# Minibinder variants against a DUF4189 domain-containing protein

The target was a DUF4189 domain-containing protein from Stenotrophomonas maltophilia.

Target sequence: MSPRLLRSCWAEPAGQWHKTWGAIASSPSTNEAGVATGRATKEDAERVALEGCGMRAARDCRVLIAYRNQCAAWVVPQSQRNGARGGVASGKDLKEAIAQAQKICVDPAGTQCKVAYSACSEPVYEAF

Starting binder sequence: MEDVYDIFHRYVAAYRRTGDIRVLERARREIRRLLRSSRNRVYRIQLLIMKHMLEELIREARRR

Predicted starting complex, target first:
Amino acid sequence: MSPRLLRSCWAEPAGQWHKTWGAIASSPSTNEAGVATGRATKEDAERVALEGCGMRAARDCRVLIAYRNQCAAWVVPQSQRNGARGGVASGKDLKEAIAQAQKICVDPAGTQCKVAYSACSEPVYEAF
Amino acid sequence: MEDVYDIFHRYVAAYRRTGDIRVLERARREIRRLLRSSRNRVYRIQLLIMKHMLEELIREARRR
């Protein structure tokens, strides 16, 4: 028997990967926003995002999206007048998430919406 | 004009290479400076998000 086969058994993982949550929150009235990635639970991701948005000062902070082991994008209109609507979406990668968010976003001036934020909430490695 | 996300990623990469929290604090100061001088709505939203992400990284770094 090869000693290398026995040593292969010693290379077992010293930890494991866990899928993580992200979230995006915003305040339409103040333009404040908060984000989270890499969180163990949906509730923690939402809490961090809302805190970053400034929940203490802005009454209208709300979670736009919570997502797990995916990518998300938030795009915003460049003009700020009646009919303006931001877009938020998730997808398997950033390209998909941005494309889907752009379909939702409406800029009343007819220009393309701009990416305010995009990220992926990737698995994290936790040692045993 | 500099892309906000390029600025952020440059600073965060330097922090991860060195472990030096002062890099993150320098980035936060730069973003605060840009917020004082910027009037563009979308750019300001991006800067506010970057500021929040830096503040979270700084808090995390200090807990270690």
């Amino acid at each position: 028997m090869s000693p290398r086969l026995l040593r292969s058994c010693w290379a077992e993982p010293a930890g494991q990967w866990h899928k993580t949550w992200g979230a995006i929150a915003s305040s339409p009235s103040t333009n404040e926003a908060g984000v989270a990635t890499g969180r163990a639970t949906k509730e923690d991701a939402e809490r961090v995002a809302l805190e970053g948005c400034g929940m203490r000062a802005a009454r209208d902070c709300r979670v736009l999206i919570a997502y797990r082991n995916q990518c998300a994008a938030w795009v915003v209109p460049q003009s700020q007048r009646n009919g303006a609507r931001g877009g938020v979406a998730s997808g398997k990668d950033l390209k998909e998430a941005i494309a889907q968010a752009q379909k939702i976003c409406v800029d009343p001036a007819g220009t393309q919406c701009k990416v305010a934020y995009s990220a992926c909430s990737e698995p994290v490695y936790e040692a045993f | 004009m500099e892309d906000v996300y390029d600025i952020f990623h440059r600073y965060v990469a330097a922090y991860r290479r060195t472990g030096d929290i002062r890099v993150l604090e320098r980035a936060r100061r730069e973003i605060r400076r840009l917020l004082r001088s910027s009037r563009n709505r979308v750019y300001r939203i991006q800067l506010l998000i970057m500021k929040h992400m830096l503040e979270e990284l700084i808090r995390e770094a200090r807990r270690r």

Every verdict on binding comes from prediction, with structures and outcomes alike computed rather than measured.

## R41S

R41S, in the binder's third helix, was predicted to be harmful. Arg41 had hydrogen-bonded to the backbone of target Pro77 and rested against Gln80, both loop residues. Serine hydrogen-bonded to Gln80 but lost Pro77, probably for lack of reach. The starting design remained the incumbent.

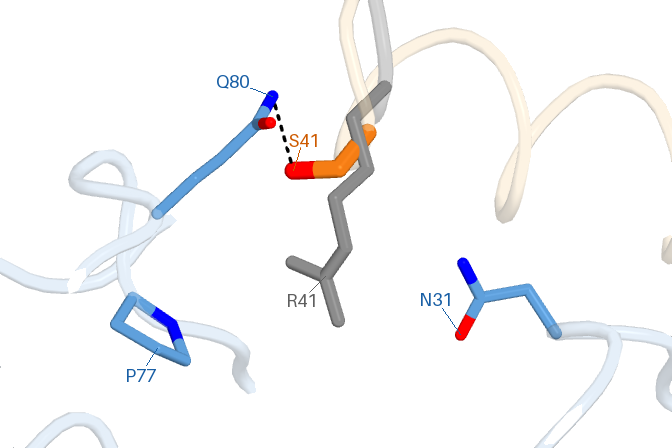
R41S, with the old side chain in gray, the new one in orange and target Asn31, Pro77 and Gln80 in blue. These views use one predicted model apiece and draw its polar contacts as dashes; the text counts only contacts that most of the models share.

## R41T

With R41T, computed binding went down sharply. No reliable pose emerged to show what replaced arginine's contacts with target Pro77 and Gln80. Threonine is short and its branching suits helices poorly, which may explain why it fared worse than serine.

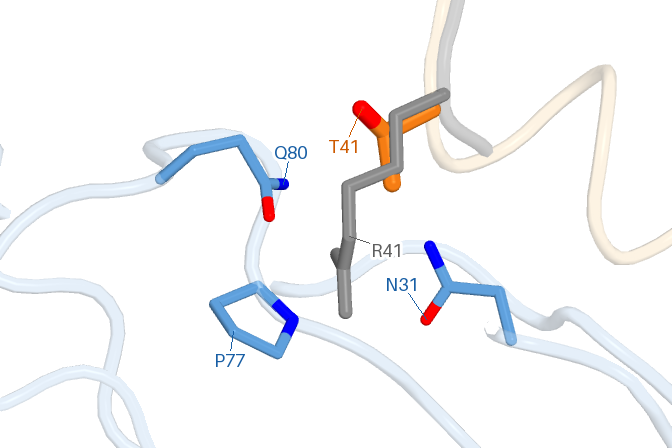
R41T beside target Asn31, Pro77 and Gln80.

## E56P

E56P, further along the third helix, scored about level with the incumbent and was not kept. Neither glutamate nor proline made lasting contact with the target. Proline usually disrupts helices, so any structural cost apparently mattered little to the modelled interface.

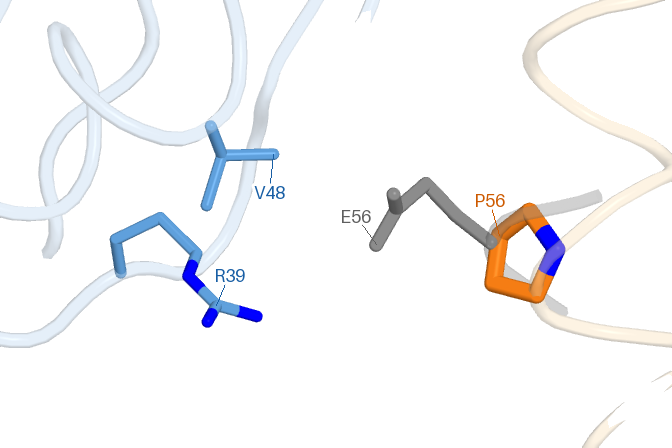
E56P with target Arg39 and Val48.

## H52L

Predicted binding was far weaker with H52L. Binder His52 had lain against target Gly34, Val35 and Gly52, where a strand meets a helix, and hydrogen-bonded to the Val35 backbone. The leucine variant could not be placed with confidence. A flat, polar ring probably suits this glycine-lined spot, and leucine offers neither the shape nor the hydrogen bond.

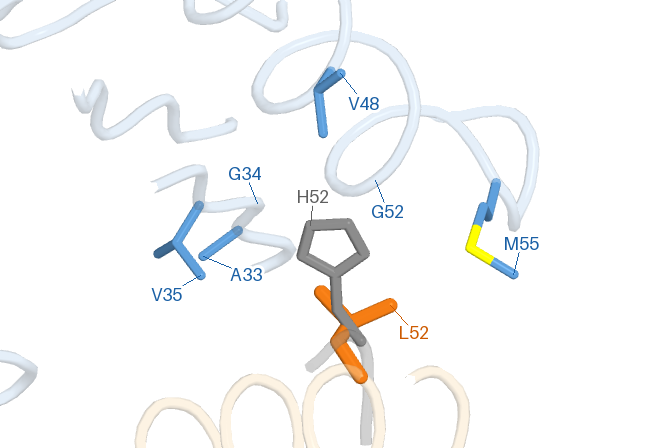
H52L among target Ala33, Gly34, Val35, Val48, Gly52 and Met55.

## Q46L

The Q46L variant scored far below the incumbent. Gln46, on the binder's third helix, had hydrogen-bonded to the backbone of target Val115 and touched Ala116. The variant's pose was uncertain, but leucine may have left the polar groups of that strand without a partner.

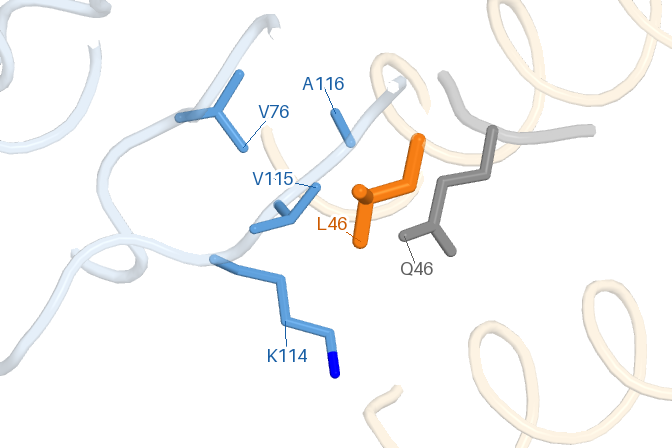
Q46L near target Val76, Lys114, Val115 and Ala116.

## R41L

Computed binding went down with R41L. Leucine still leaned on target Gln80 but could not reproduce arginine's hydrogen bond to the Pro77 backbone. Nonpolar contact alone seemed insufficient at this loop.

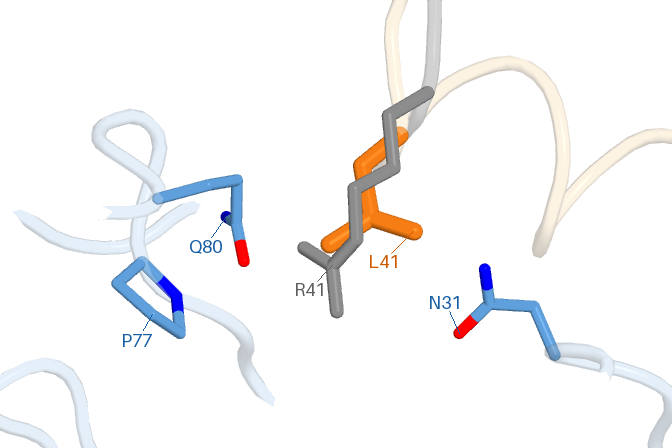
R41L alongside target Asn31, Pro77 and Gln80.

## L48I and H52F

Together, L48I and H52F were predicted to be harmful. Binder residue 48 traded contact with target Glu32 for Asn31. Phe52 lay against target Val35, Val48, Gly52 and Met55, but lacked histidine's backbone hydrogen bond. Binder Lys51 also came close to the similarly charged target Arg56. The lost bond is a plausible cause, though neither change was tested alone.

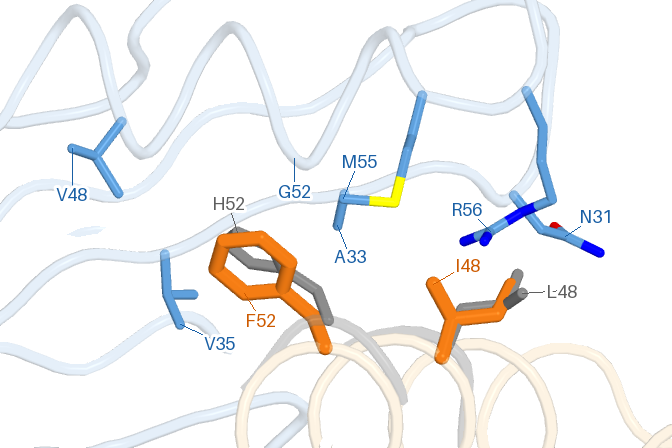
L48I and H52F with target Asn31, Ala33, Val35, Val48, Gly52, Met55 and Arg56.

## V42N and Q46M

Combining V42N with Q46M made predicted binding much weaker, and no dependable pose was found. Binder Val42 had nestled against target Val76 and Lys114, a spot where polar asparagine may fit poorly. Methionine, meanwhile, could not supply glutamine's hydrogen bond to target Val115. Either change could have been responsible.

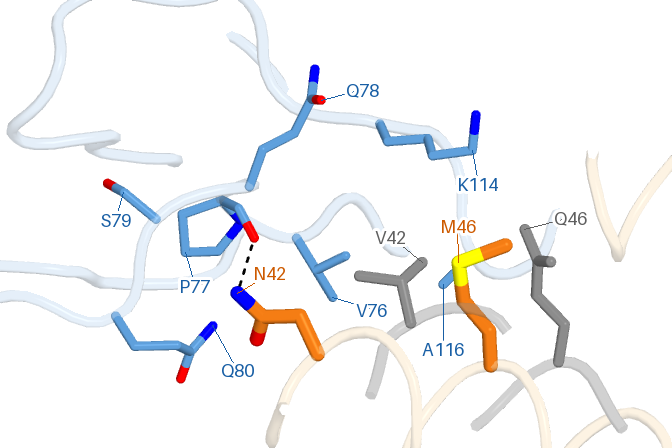
V42N and Q46M near target Val76, Pro77, Gln80, Lys114 and Ala116.

## R41S and I45Q

The pairing of R41S and I45Q scored far below the incumbent, with its placement left unresolved. Binder Ile45 had sat against target Asn31 and Trp74. R41S alone had cost less, suggesting that a polar glutamine beside the tryptophan ring added to the loss.

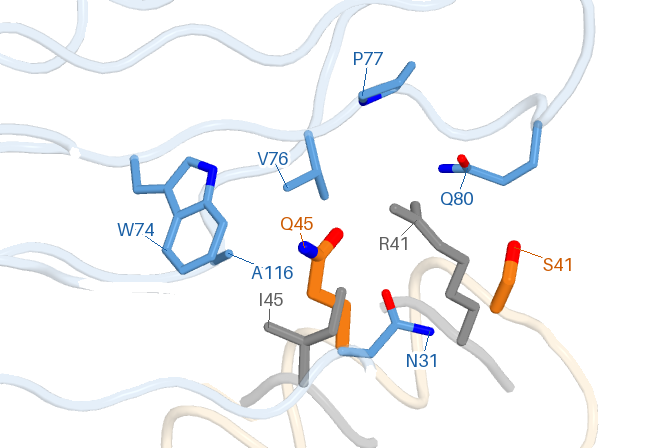
R41S and I45Q with target Asn31, Trp74, Val76, Pro77, Gln80 and Ala116.

## I49R

I49R was predicted to be very harmful. From the middle of the third helix, Ile49 had filled a hydrophobic patch formed by target Ala33, Val35, Trp74 and Tyr117. The variant had no trustworthy pose, probably because a long, charged side chain is costly to bury there.

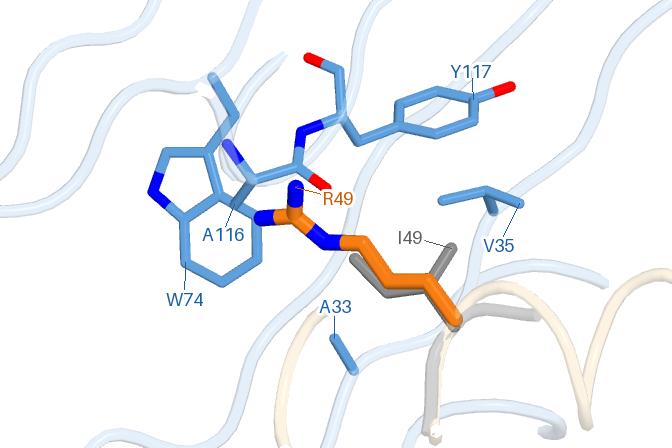
I49R, laid onto the earlier design's pose, with target Ala33, Val35, Trp74, Ala116 and Tyr117.

## Q46G

Computed binding went down steeply with Q46G, and the model settled on no convincing arrangement. Glycine removed the side chain that had met target Val115 and Ala116, and may also have loosened the helix. The starting design was still the incumbent.

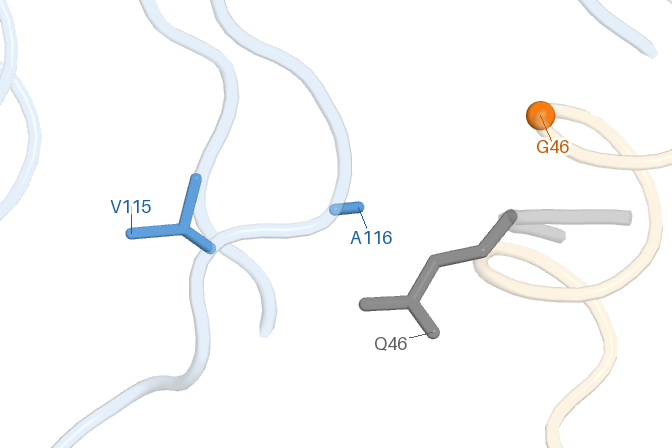
Q46G opposite target Val115 and Ala116.

## L48S

Predicted binding was stronger with L48S, which became the incumbent. Leucine had merely rested against target Glu32. Serine kept that contact and added hydrogen bonds to Glu32 and the Ala33 backbone, suggesting that this stretch of strand prefers a small polar neighbour. Binder Arg41 also gained contact with target Asn31, and binder His52 with target Val48.

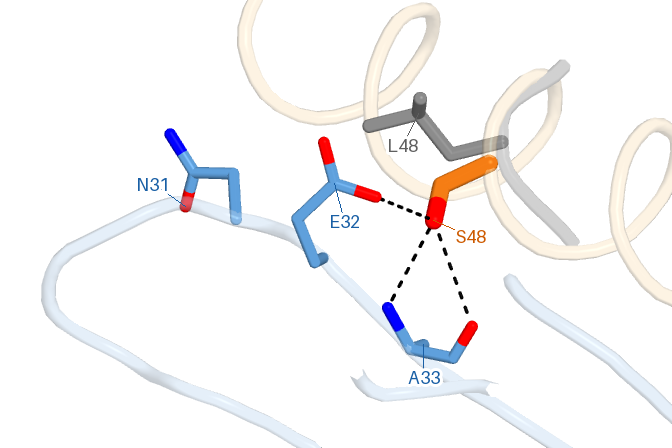
L48S beside target Asn31, Glu32 and Ala33.

## V42L

Adding V42L was predicted to be helpful, and this variant took over as incumbent. Leucine retained valine's contacts with target Val76 and Lys114 and also reached Ala116, probably filling the site better. Binder Arg44 gained a salt bridge with target Glu32, a hydrogen bond to the Thr30 backbone and contact with Asn31.

Binder Ser48 lost its hydrogen bond to Glu32, and binder Gln46 lost its contacts with Val115 and Ala116. The Val115 hydrogen bond was thus dispensable here, and may not fully explain the earlier losses at position 46.

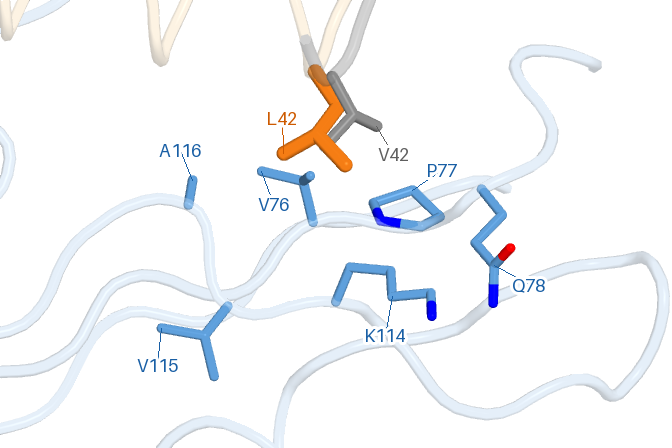
V42L among target Val76, Pro77, Gln78, Lys114, Val115 and Ala116.

## R32D and K51F

With R32D and K51F, computed binding went up, and both were carried forward. In the binder's second helix, Arg32 had made no persistent target contact, whereas Asp32 formed a salt bridge with target Arg56. Binder residue 51 gave up lysine's salt bridge to target Glu32, and the phenylalanine settled against Met55 and Arg56.

Binder Leu35 and Glu55 gained contacts with target Arg56 and Met55, respectively. Binder Arg59 paired with target Glu51, while binder Arg41 lost a hydrogen bond to target Asn31. Replacing two positive charges near Arg56 with an acid and an aromatic ring plausibly helped, but their separate contributions are unknown.

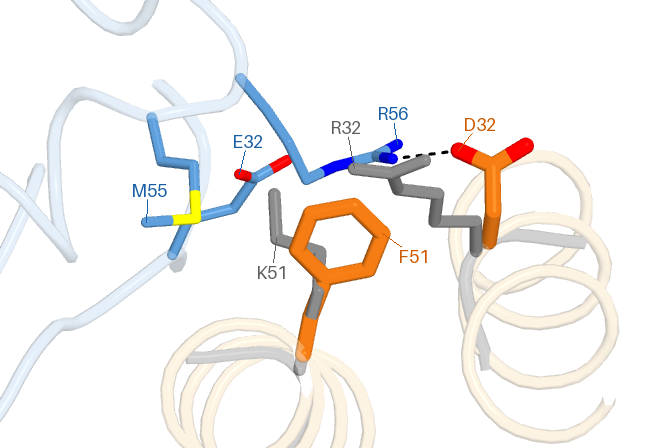
R32D and K51F with target Glu32, Met55 and Arg56.

## E55S and E56L

E55S with E56L was predicted to be harmless but brought no clear gain, so the incumbent stayed. Binder Ser55 touched target Met55 as glutamate had. Binder Glu56 had only grazed target Val48, and leucine found no regular partner. Neither negative charge appeared essential.

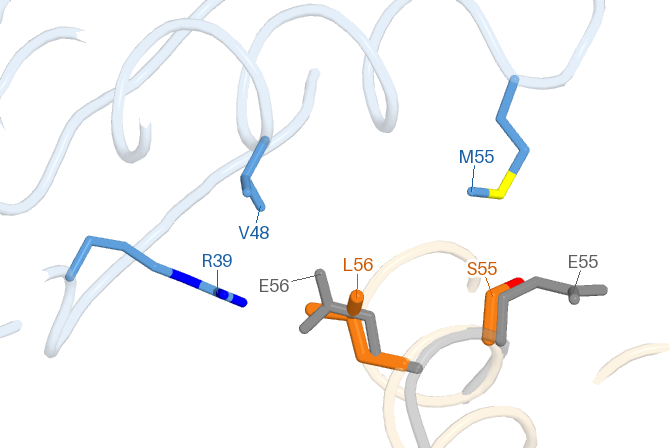
E55S and E56L near target Arg39, Val48 and Met55.

## R41S and R59E

Predicted binding was about the same with R41S and R59E, and the pair was not adopted. Binder Ser41 kept contact with target Asn31, lost Val76 and hydrogen-bonded to Gln80. Binder residue 59 lost its salt bridge to target Glu51, while binder Glu56 gained one with target Arg39.

That new bridge may have offset the losses. Arg41 also no longer bonded to Pro77 in this incumbent, so serine may have had less to lose than before.

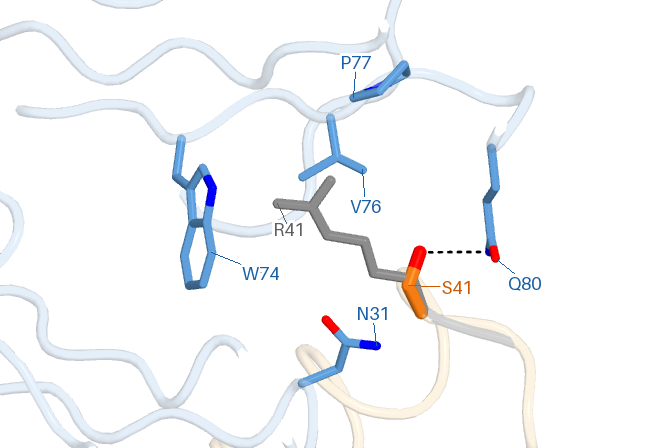
R41S with target Asn31, Trp74, Val76, Pro77 and Gln80.

## The resulting design

The best design carried L48S, V42L, R32D and K51F. It scored far above the starting design, with a confidently predicted interface.

Final sequence: MEDVYDIFHRYVAAYRRTGDIRVLERARREIDRLLRSSRNRLYRIQLSIMFHMLEELIREARRR

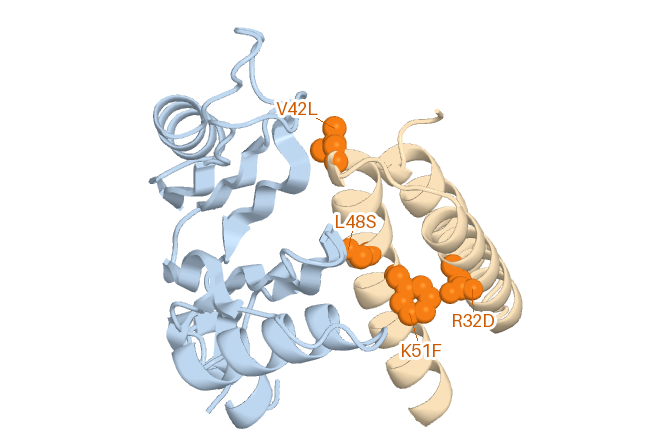
The whole final complex, with the target in pale blue, the binder in pale orange and the side chains that differ from the start as orange spheres.

## What the target wants from a binder

The predictions favored an interface carried mainly by the third helix. They favored hydrophobic side chains at binder positions 42, 45 and 49: leucine against target Val76, Lys114 and Ala116, isoleucine against Trp74, and another isoleucine against Ala33, Val35 and Tyr117.

Along the target's backbone, they favored polar partners: Ser48 for Ala33 and His52 for Val35, supported by binder Arg44 at Thr30 and Tyr5 at Ala116. Glutamine was the preferred residue tried at position 46, where the final model showed it touching target Ala116 without a hydrogen bond. Arginine was the safest choice at position 41, although serine was tolerated alongside R59E in the later design.

Around target Met55 and Arg56, the models favored an acid at binder position 32 together with an aromatic ring at 51. Positions 55, 56 and 59 appeared more forgiving.

The predictions argued against a charge at position 49, leucine at 52, and leucine or glycine at 46. Polar residues at 42 and 45 also looked unfavorable, though they were tested only in combinations.